Reading a minibinder interface on corrinoid adenosyltransferase

A phenylalanine in a loop near the N terminus of bacterial corrinoid adenosyltransferase offers an aromatic ring at an otherwise largely helical site, where hydrophobic side chains mix with lysines and arginines. This enzyme is the target of an 88-residue minibinder. Nothing here is measured: all structures and effects on binding are a model's predictions.

Target sequence: MYIFASALIYNLGMKIYTKTGDSGTTSLFGGRRVGKDSARIAAYGTVDELNSLIGLIISDLQQYSSSERSESRSGSRPASQRGEQAQTITDNKKIVKKLLRIQSELFVLGADLATPADIKIKAPRIKKSFVIRLEREIDKWSASLPVLKNFILPGGGKVGSKLHLARSIARRAEWSLVALSKEETINKNTQMYINRLSDWFFVAARHVNKGERQEEKVWRGRG

Starting binder: MNLELAFLFGEALSYLGLLFSDEESEEIEEVFDRASEEDQKIIIEFLFDLAIGERPSEEEMRRKLRKLDPEIAEEFMEVVRRALKRNQ

Computed backbone of the complex, before any changes:
């Protein structure tokens, strides 16, 4: 499959809207109609929501880098902290690139979910390589993070908190995909991808919070 | 950082997780980050060629990457060469 997200999902013969959506149905690739409350539509909508949140996270990371450069140029930081700032800016750039890649992958996921397997329309599909790259990134970050002995509260800095939210949204998308898989044959890689992506956001949130020196608060079952 | 080029770079890498090891992907990213925007476009095009299944010979690789800054080209080709050899 050589259809890339950069070829724009909008050019796959899908209208932005249809009049039938006004009656509680919506179009899929290939013109097949399903109800608005179906697991497929819920998963597609949740994936779109997740992609939008990633856009907000990228925006925050870019603003953070800009603010840090301004403060550094003013000479308000000691020399020892300038080295930490440079490493943080570099790390944020690496995180932004990973998030941009994930945004392209979410476009593919959305198109994959919108195109039932029995439809003879060319559409992008999630590949196993997408899953493998997430797993490798998770493993690398996990190797540098403290082992968790307890649940942690989702939170931390601005970016870390939003990454925890992204994890929750990814989990909601996964539940919709599981429901859909009980009714229809779907690309198995989509289920593996979204499951791994939720883990990726969790580990990314921990990584970003550690880099920003945000304490991980232990969940307490009482109080 | 040029976000359009970074997006395209990431898109190509999504399809190359079986070709490049984690270490090799990191090496490619480091080279990409140091490259000029013109060289970044050349690297992206080459990575998309790999993503669609092309496996170039040494001669083909040198020809396609001929316009890269020599230091960038040497570092990039070394990583690609290593990955292609491992996957023969």
């Amino acid at each position: 499959m050589y259809i890339f997200a950069s070829a724009l999902i909008y050019n796959l013969g899908m209208k932005i809207y249809t009049k039938t959506g006004d009656s509680g149905t919506t179009s899929l690739f290939g013109g097949r109609r399903v109800g608005k409350d179906s697991a497929r539509i819920a998963a597609y909508g949740t994936v779109d929501e997740l992609n939008s949140l990633i856009g907000l996270i990228i925006s925050d990371l870019q603003q953070y880098s800009s603010s840090e450069r301004s403060e550094s140029r003013s000479g308000s930081r000691p020399a020892s902290q300038r080295g930490e700032q440079a490493q943080t800016i570099t790390d944020n750039k690496k995180i932004v690139k990973k998030l941009l890649r994930i945004q392209s992958e979410l476009f593919v996921l959305g198109a994959d979910l919108a195109t039932p397997a029995d439809i003879k329309i060319k559409a992008p599909r999630i590949k196993k390589s997408f899953v493998i790259r997430l797993e490798r990134e998770i493993d690398k970050w996990s190797a540098s993070l403290p082992v968790l002995k307890n649940f942690i509260l989702p939170g931390g800095g601005k970016v870390g908190s939003k990454l925890h939210l992204a994890r929750s949204i990814a989990r909601r998308a996964e539940w919709s995909l599981v429901a859909l898989s009980k009714e229809e044959t779907i690309n198995k890689n989509t289920q593996m991808y979204i499951n791994r992506l939720s883990d990726w956001f969790f580990v990314a949130a921990r990584h970003v919070n550690k880099g920003e020196r945000q304490e991980e608060k232990v969940w307490r079952g009482r109080g | 950082m040029n976000l359009e080029l970074a997006f395209l770079f990431g898109e190509a890498l999504s399809y190359l997780g079986l070709l490049f090891s984690d270490e090799e992907s990191e090496e490619i990213e480091e080279v990409f980050d140091r490259a000029s925007e013109e060289d970044q476009k050349i690297i992206i095009e080459f990575l998309f060629d790999l993503a669609i299944g092309e496996r170039p010979s040494e001669e083909e690789m040198r020809r396609k990457l001929r316009k890269l800054d020599p230091e960038i080209a040497e570092e990039f080709m070394e990583v690609v060469r290593r990955a292609l050899k491992r996957n023969q």

The binder's first helix lays F7 against target L100, S104 and F107, while its E11 and S14 supply hydrogen bonds. The second helix pairs acidic side chains with target K97 and K140, and the third rests F48 and I52 on that loop phenylalanine, target F4. Each trial makes one or more swaps in the reference, the best binder so far, beginning with the starting sequence.

What happens with E11D/S21V, which shortens an acid in the first helix and puts valine in the following loop?

Result: The pair is predicted to diminish binding sharply. Binder E11 hydrogen-bonds to target S6 and the backbone of A5 and S6, whereas binder S21 only grazes target R136. The variant has no reliable pose. Aspartate may be too short to reach, but the two swaps are not separated.

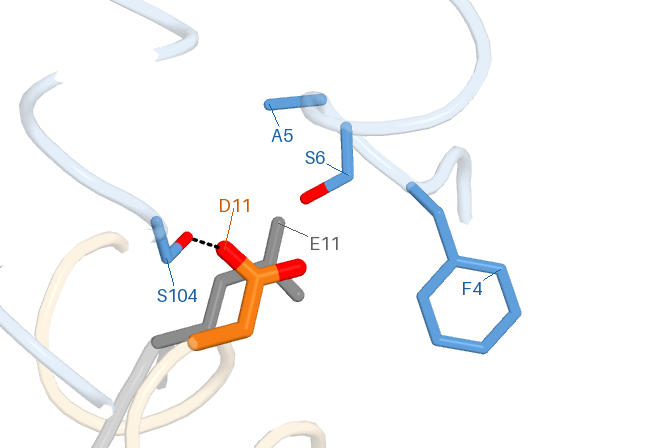
E11D, with the old side chain in gray, the new one in orange, and target F4, A5, S6 and S104 in blue. Only one of the repeated predictions is pictured each time, with dashes for its possible hydrogen bonds; the description keeps to bonds found in a majority of the models.

How does M1E/L3I, at the binder's N terminus, fare?

Result: It underperforms greatly in silico. In the reference, binder M1 lies against target V96 and K97, and binder L3 against target Q62. The variant cannot be placed with confidence. A charge beside valine or a beta-branched residue in the helix could each be costly.

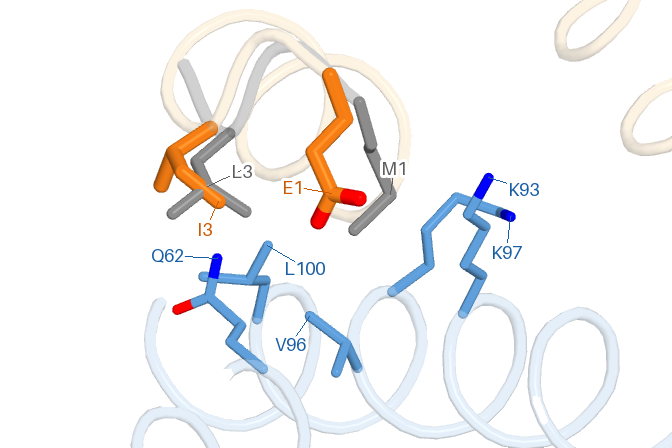
M1E/L3I laid onto the reference pose, with target Q62, V96 and K97.

What about A6R/E11F, two bulkier side chains in the first helix?

Result: The pair is predicted to be roughly neutral, and the reference stays. The binder, however, sits differently. Its A6 touched target K97, but R6 finds no lasting partner, and F11 trades the glutamate's hydrogen bonds for packing against target Y44, G110, A111 and A114. This tie says little about whether the original pose tolerates phenylalanine.

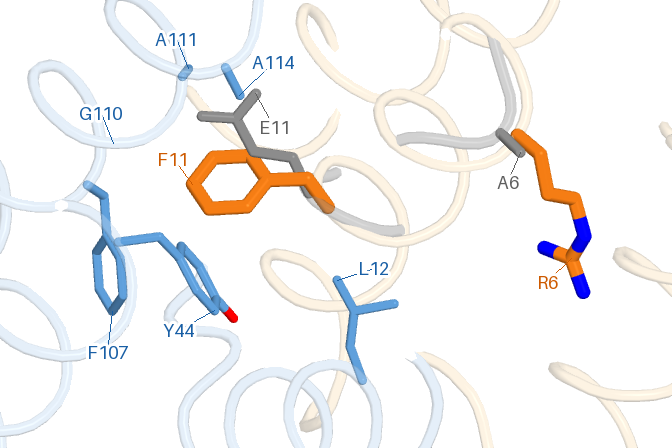
A6R/E11F, with the old binder laid onto the new pose, near target Y44, G110, A111 and A114.

What does F48M do in the third helix?

Result: It is predicted to boost binding and enters the reference. Both side chains rest on target F4, and flexible methionine may fit that ring more comfortably than a second rigid ring does. Elsewhere, binder E26 stops packing against target K140.

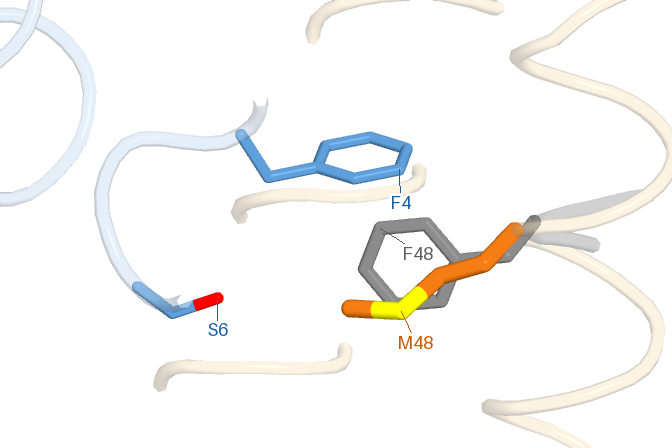
F48M beside target F4 and S6.

How does the first helix take L16Q?

Result: The variant is far inferior by the score and has no dependable pose. Binder L16 only brushes target R133, so interface contacts do not explain the loss. The leucine may instead support the binder's own fold.

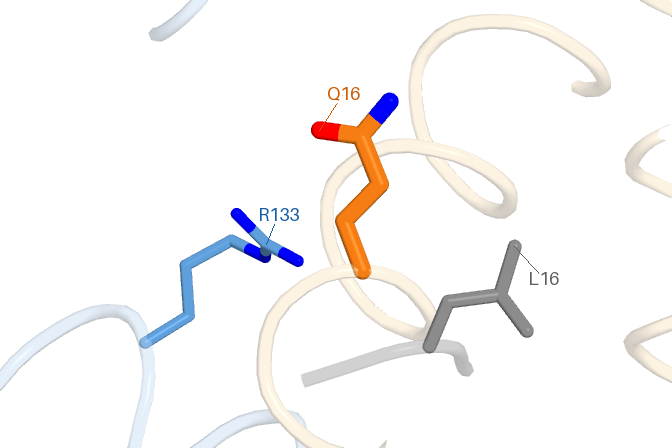
L16Q laid onto the reference pose, near target R133.

What follows from E4G, early in the same helix?

Result: It is predicted to be strongly deleterious. Binder E4 hydrogen-bonds to target Y10, and with glycine the placement becomes uncertain. Glycine both removes the side chain and tends to loosen helices, and either effect could matter.

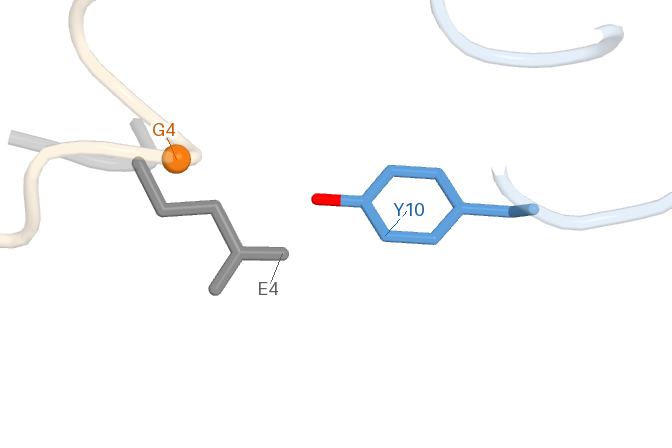
E4G laid onto the reference pose, with target Y10.

What if M1W puts a large ring at the binder's tip?

Result: It underperforms by a wide margin in silico. Methionine's contacts with target V96 and K97 give way to an unresolved pose. Tryptophan is also hydrophobic, which suggests that this spot needs a slender, flexible chain as well as a nonpolar one.

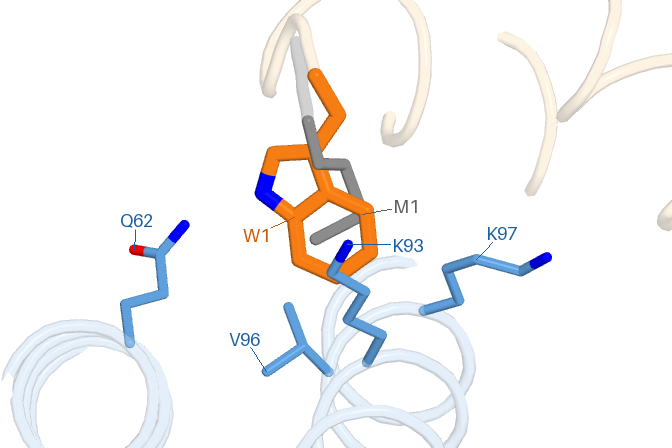
M1W among target Q62, K93, V96 and K97.

What is the effect of E11Q, which keeps the length and removes the charge?

Result: It is predicted to diminish binding greatly, and no trustworthy pose emerges. Binder E11 nestles against target F4, S6 and S104 and hydrogen-bonds to the backbone of A5 and S6. A carboxylate can accept bonds from backbone NH groups through both oxygens, so the original pose probably depends on something an amide cannot fully supply.

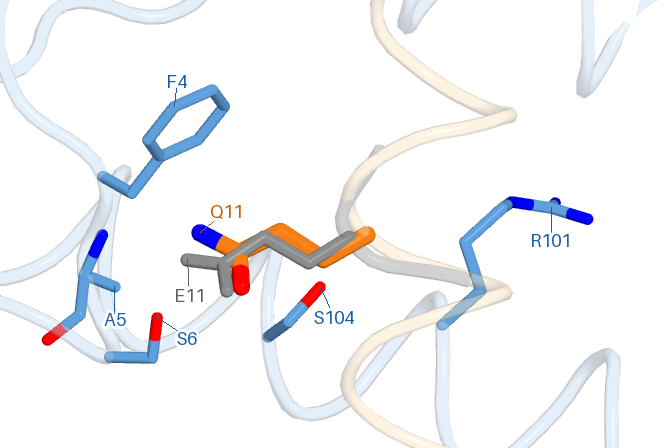
E11Q laid onto the reference pose, with target F4, A5, S6 and S104.

How does E11K/S14E, reversing one charge and adding another, compare?

Result: It is much inferior by the score, with no clear docking position. Besides replacing binder E11, it removes S14, which hydrogen-bonds to target E105 and S129 and touches F130. Glutamate there might repel target E105, and lysine is a poor partner for backbone NH groups, but the blame cannot be divided.

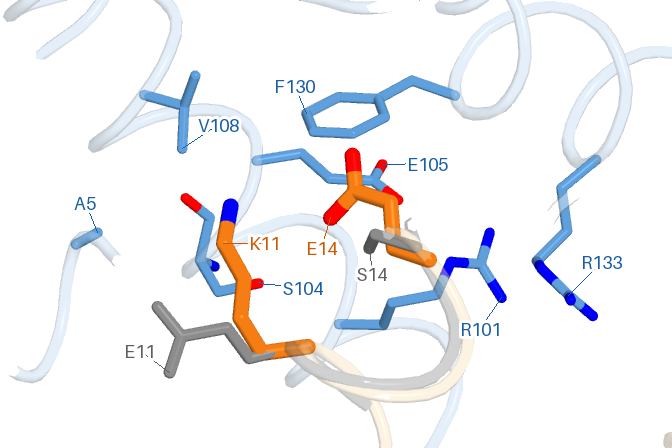
E11K/S14E laid onto the reference pose, with target A5, S104, E105 and F130.

What does L18W do in the loop after the first helix?

Result: It is predicted to be highly deleterious. Binder L18 leans on target I132, while the tryptophan variant cannot be positioned reliably. A broad indole may not fit where two aliphatic side chains meet.

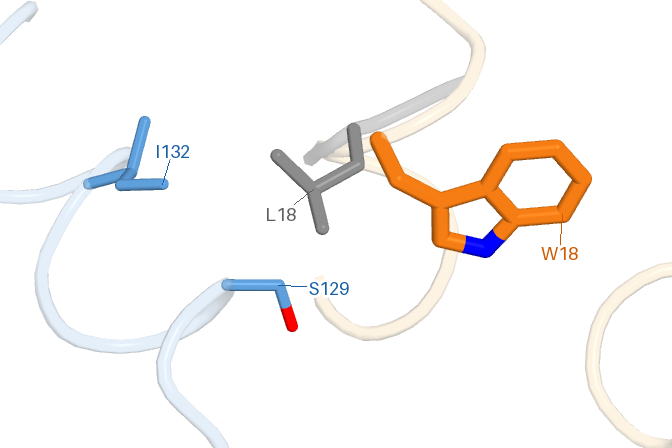
L18W laid onto the reference pose, beside target S129 and I132.

And E11Y/L13Q, both in the first helix?

Result: The pair underperforms heavily in silico and leaves the pose in doubt. Tyrosine removes the carboxylate that engages target A5 and S6. Binder L13 meets target R133 through a backbone hydrogen bond, which glutamine could in principle keep. E11Y is therefore the likelier cause, though this trial does not isolate it.

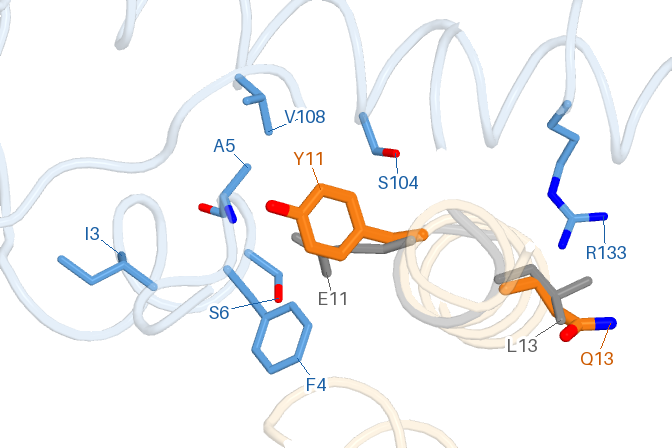
E11Y/L13Q laid onto the reference pose, with target F4, A5, S6 and R133.

What happens when F7Q makes an aromatic position in the first helix polar?

Result: It is predicted to be about neutral and is not kept. Binder F7 spans target L100, Q103, S104 and F107. Q7 still touches L100 and gains a hydrogen bond to S104, which may offset the lost packing. Binder I52 also loses touch with target F4.

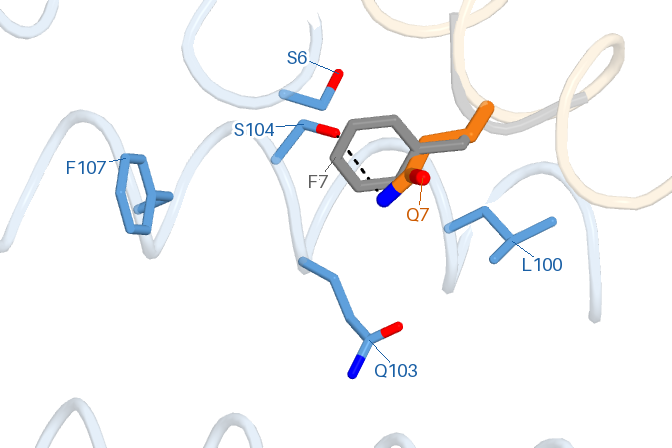
F7Q facing target L100, Q103, S104 and F107.

How does E29D, a shorter acid in the second helix, perform?

Result: It outperforms the reference in silico and is carried forward with F48M. Binder D29 keeps the salt bridge to target K97 and replaces packing against it with a backbone hydrogen bond. The shorter chain may hold the lysine in a better geometry. Meanwhile, binder E11 stops packing against target S6 and S104, and binder S14 loses its backbone bond to target S129.

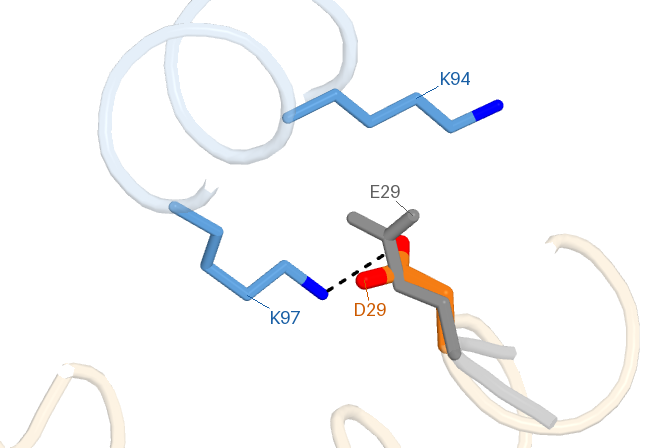
E29D near target K94 and K97.

What comes of L3M at the start of the first helix?

Result: It is about level by the score, so the reference is unchanged. Binder L3 touches target Q62, and methionine reaches V96 and L100 as well. Binder I52, which in this reference rests on target Y2, loses that contact. Reaching more neighbours need not improve a design.

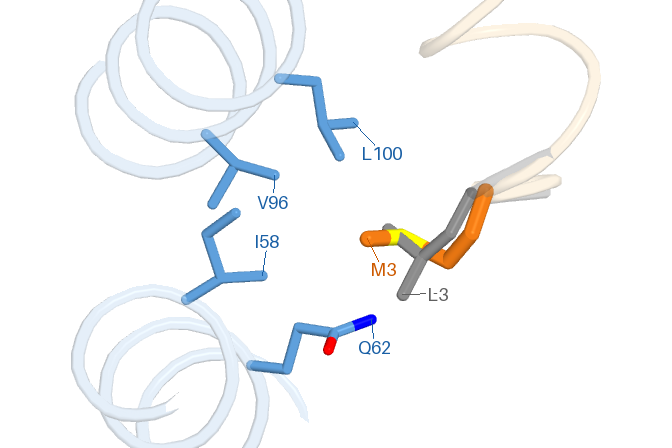
L3M with target I58, Q62, V96 and L100.

What about L13Q/I52Q, placing glutamines in the first and third helices?

Result: The pair is predicted to be beneficial and joins the reference. Binder Q13 keeps the backbone hydrogen bond to target R133, while Q52 gives up target Y2 and has no consistent partner. These contacts do not explain the gain, and neither swap can claim it alone. The tolerance of Q13 here does add to the suspicion about E11Y earlier.

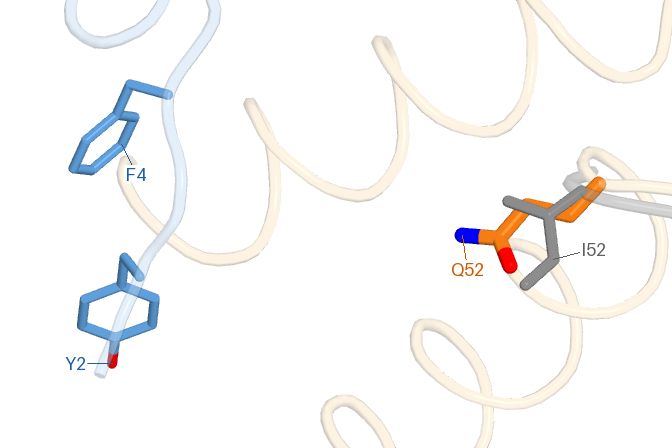
I52Q near target Y2 and F4.

The best design overall carries L13Q/E29D/F48M/I52Q. It is far superior to the start by the score, and its interface is predicted with confidence.

Final binder: MNLELAFLFGEAQSYLGLLFSDEESEEIDEVFDRASEEDQKIIIEFLMDLAQGERPSEEEMRRKLRKLDPEIAEEFMEVVRRALKRNQ

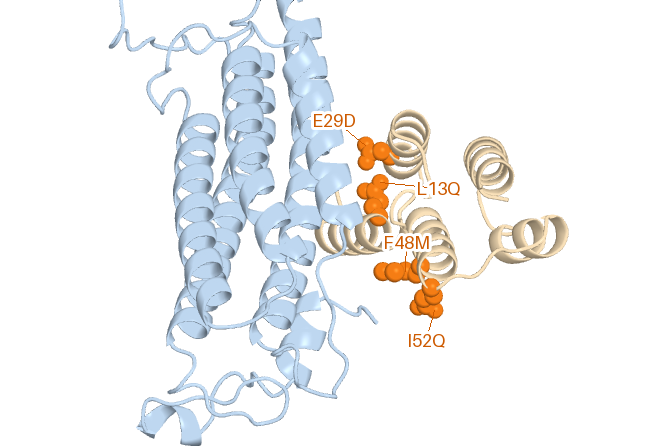
The final complex, with the target in pale blue, the binder in pale orange, and side chains that differ from the start as orange spheres.

The predictions favor a binder whose first helix carries much of the interface. In this pose, position 11 wants glutamate, aimed at the target backbone around A5. Position 7 can meet target L100 and S104 with either phenylalanine or glutamine, and position 3 accepts leucine or methionine. The best design also keeps a small serine at 14 beside target E105, though that position is never varied alone, and an untested Y15 against target F130.

Around that helix, the predictions favor nonaromatic hydrophobic side chains: methionine at 1 against target V96, leucine at 18 against target I132, and methionine at 48 against target F4. The second helix answers the target's basic residues with acids, pairing D22 with R136, E26 with K140, and D29 and D33 with K97, and aspartate is preferred to glutamate at 29. Glutamines at 13 and 52 are favored as a pair. The swaps to avoid, by these predictions, are tryptophan at 1 or 18, glycine at 4, and glutamine at 11 or 16.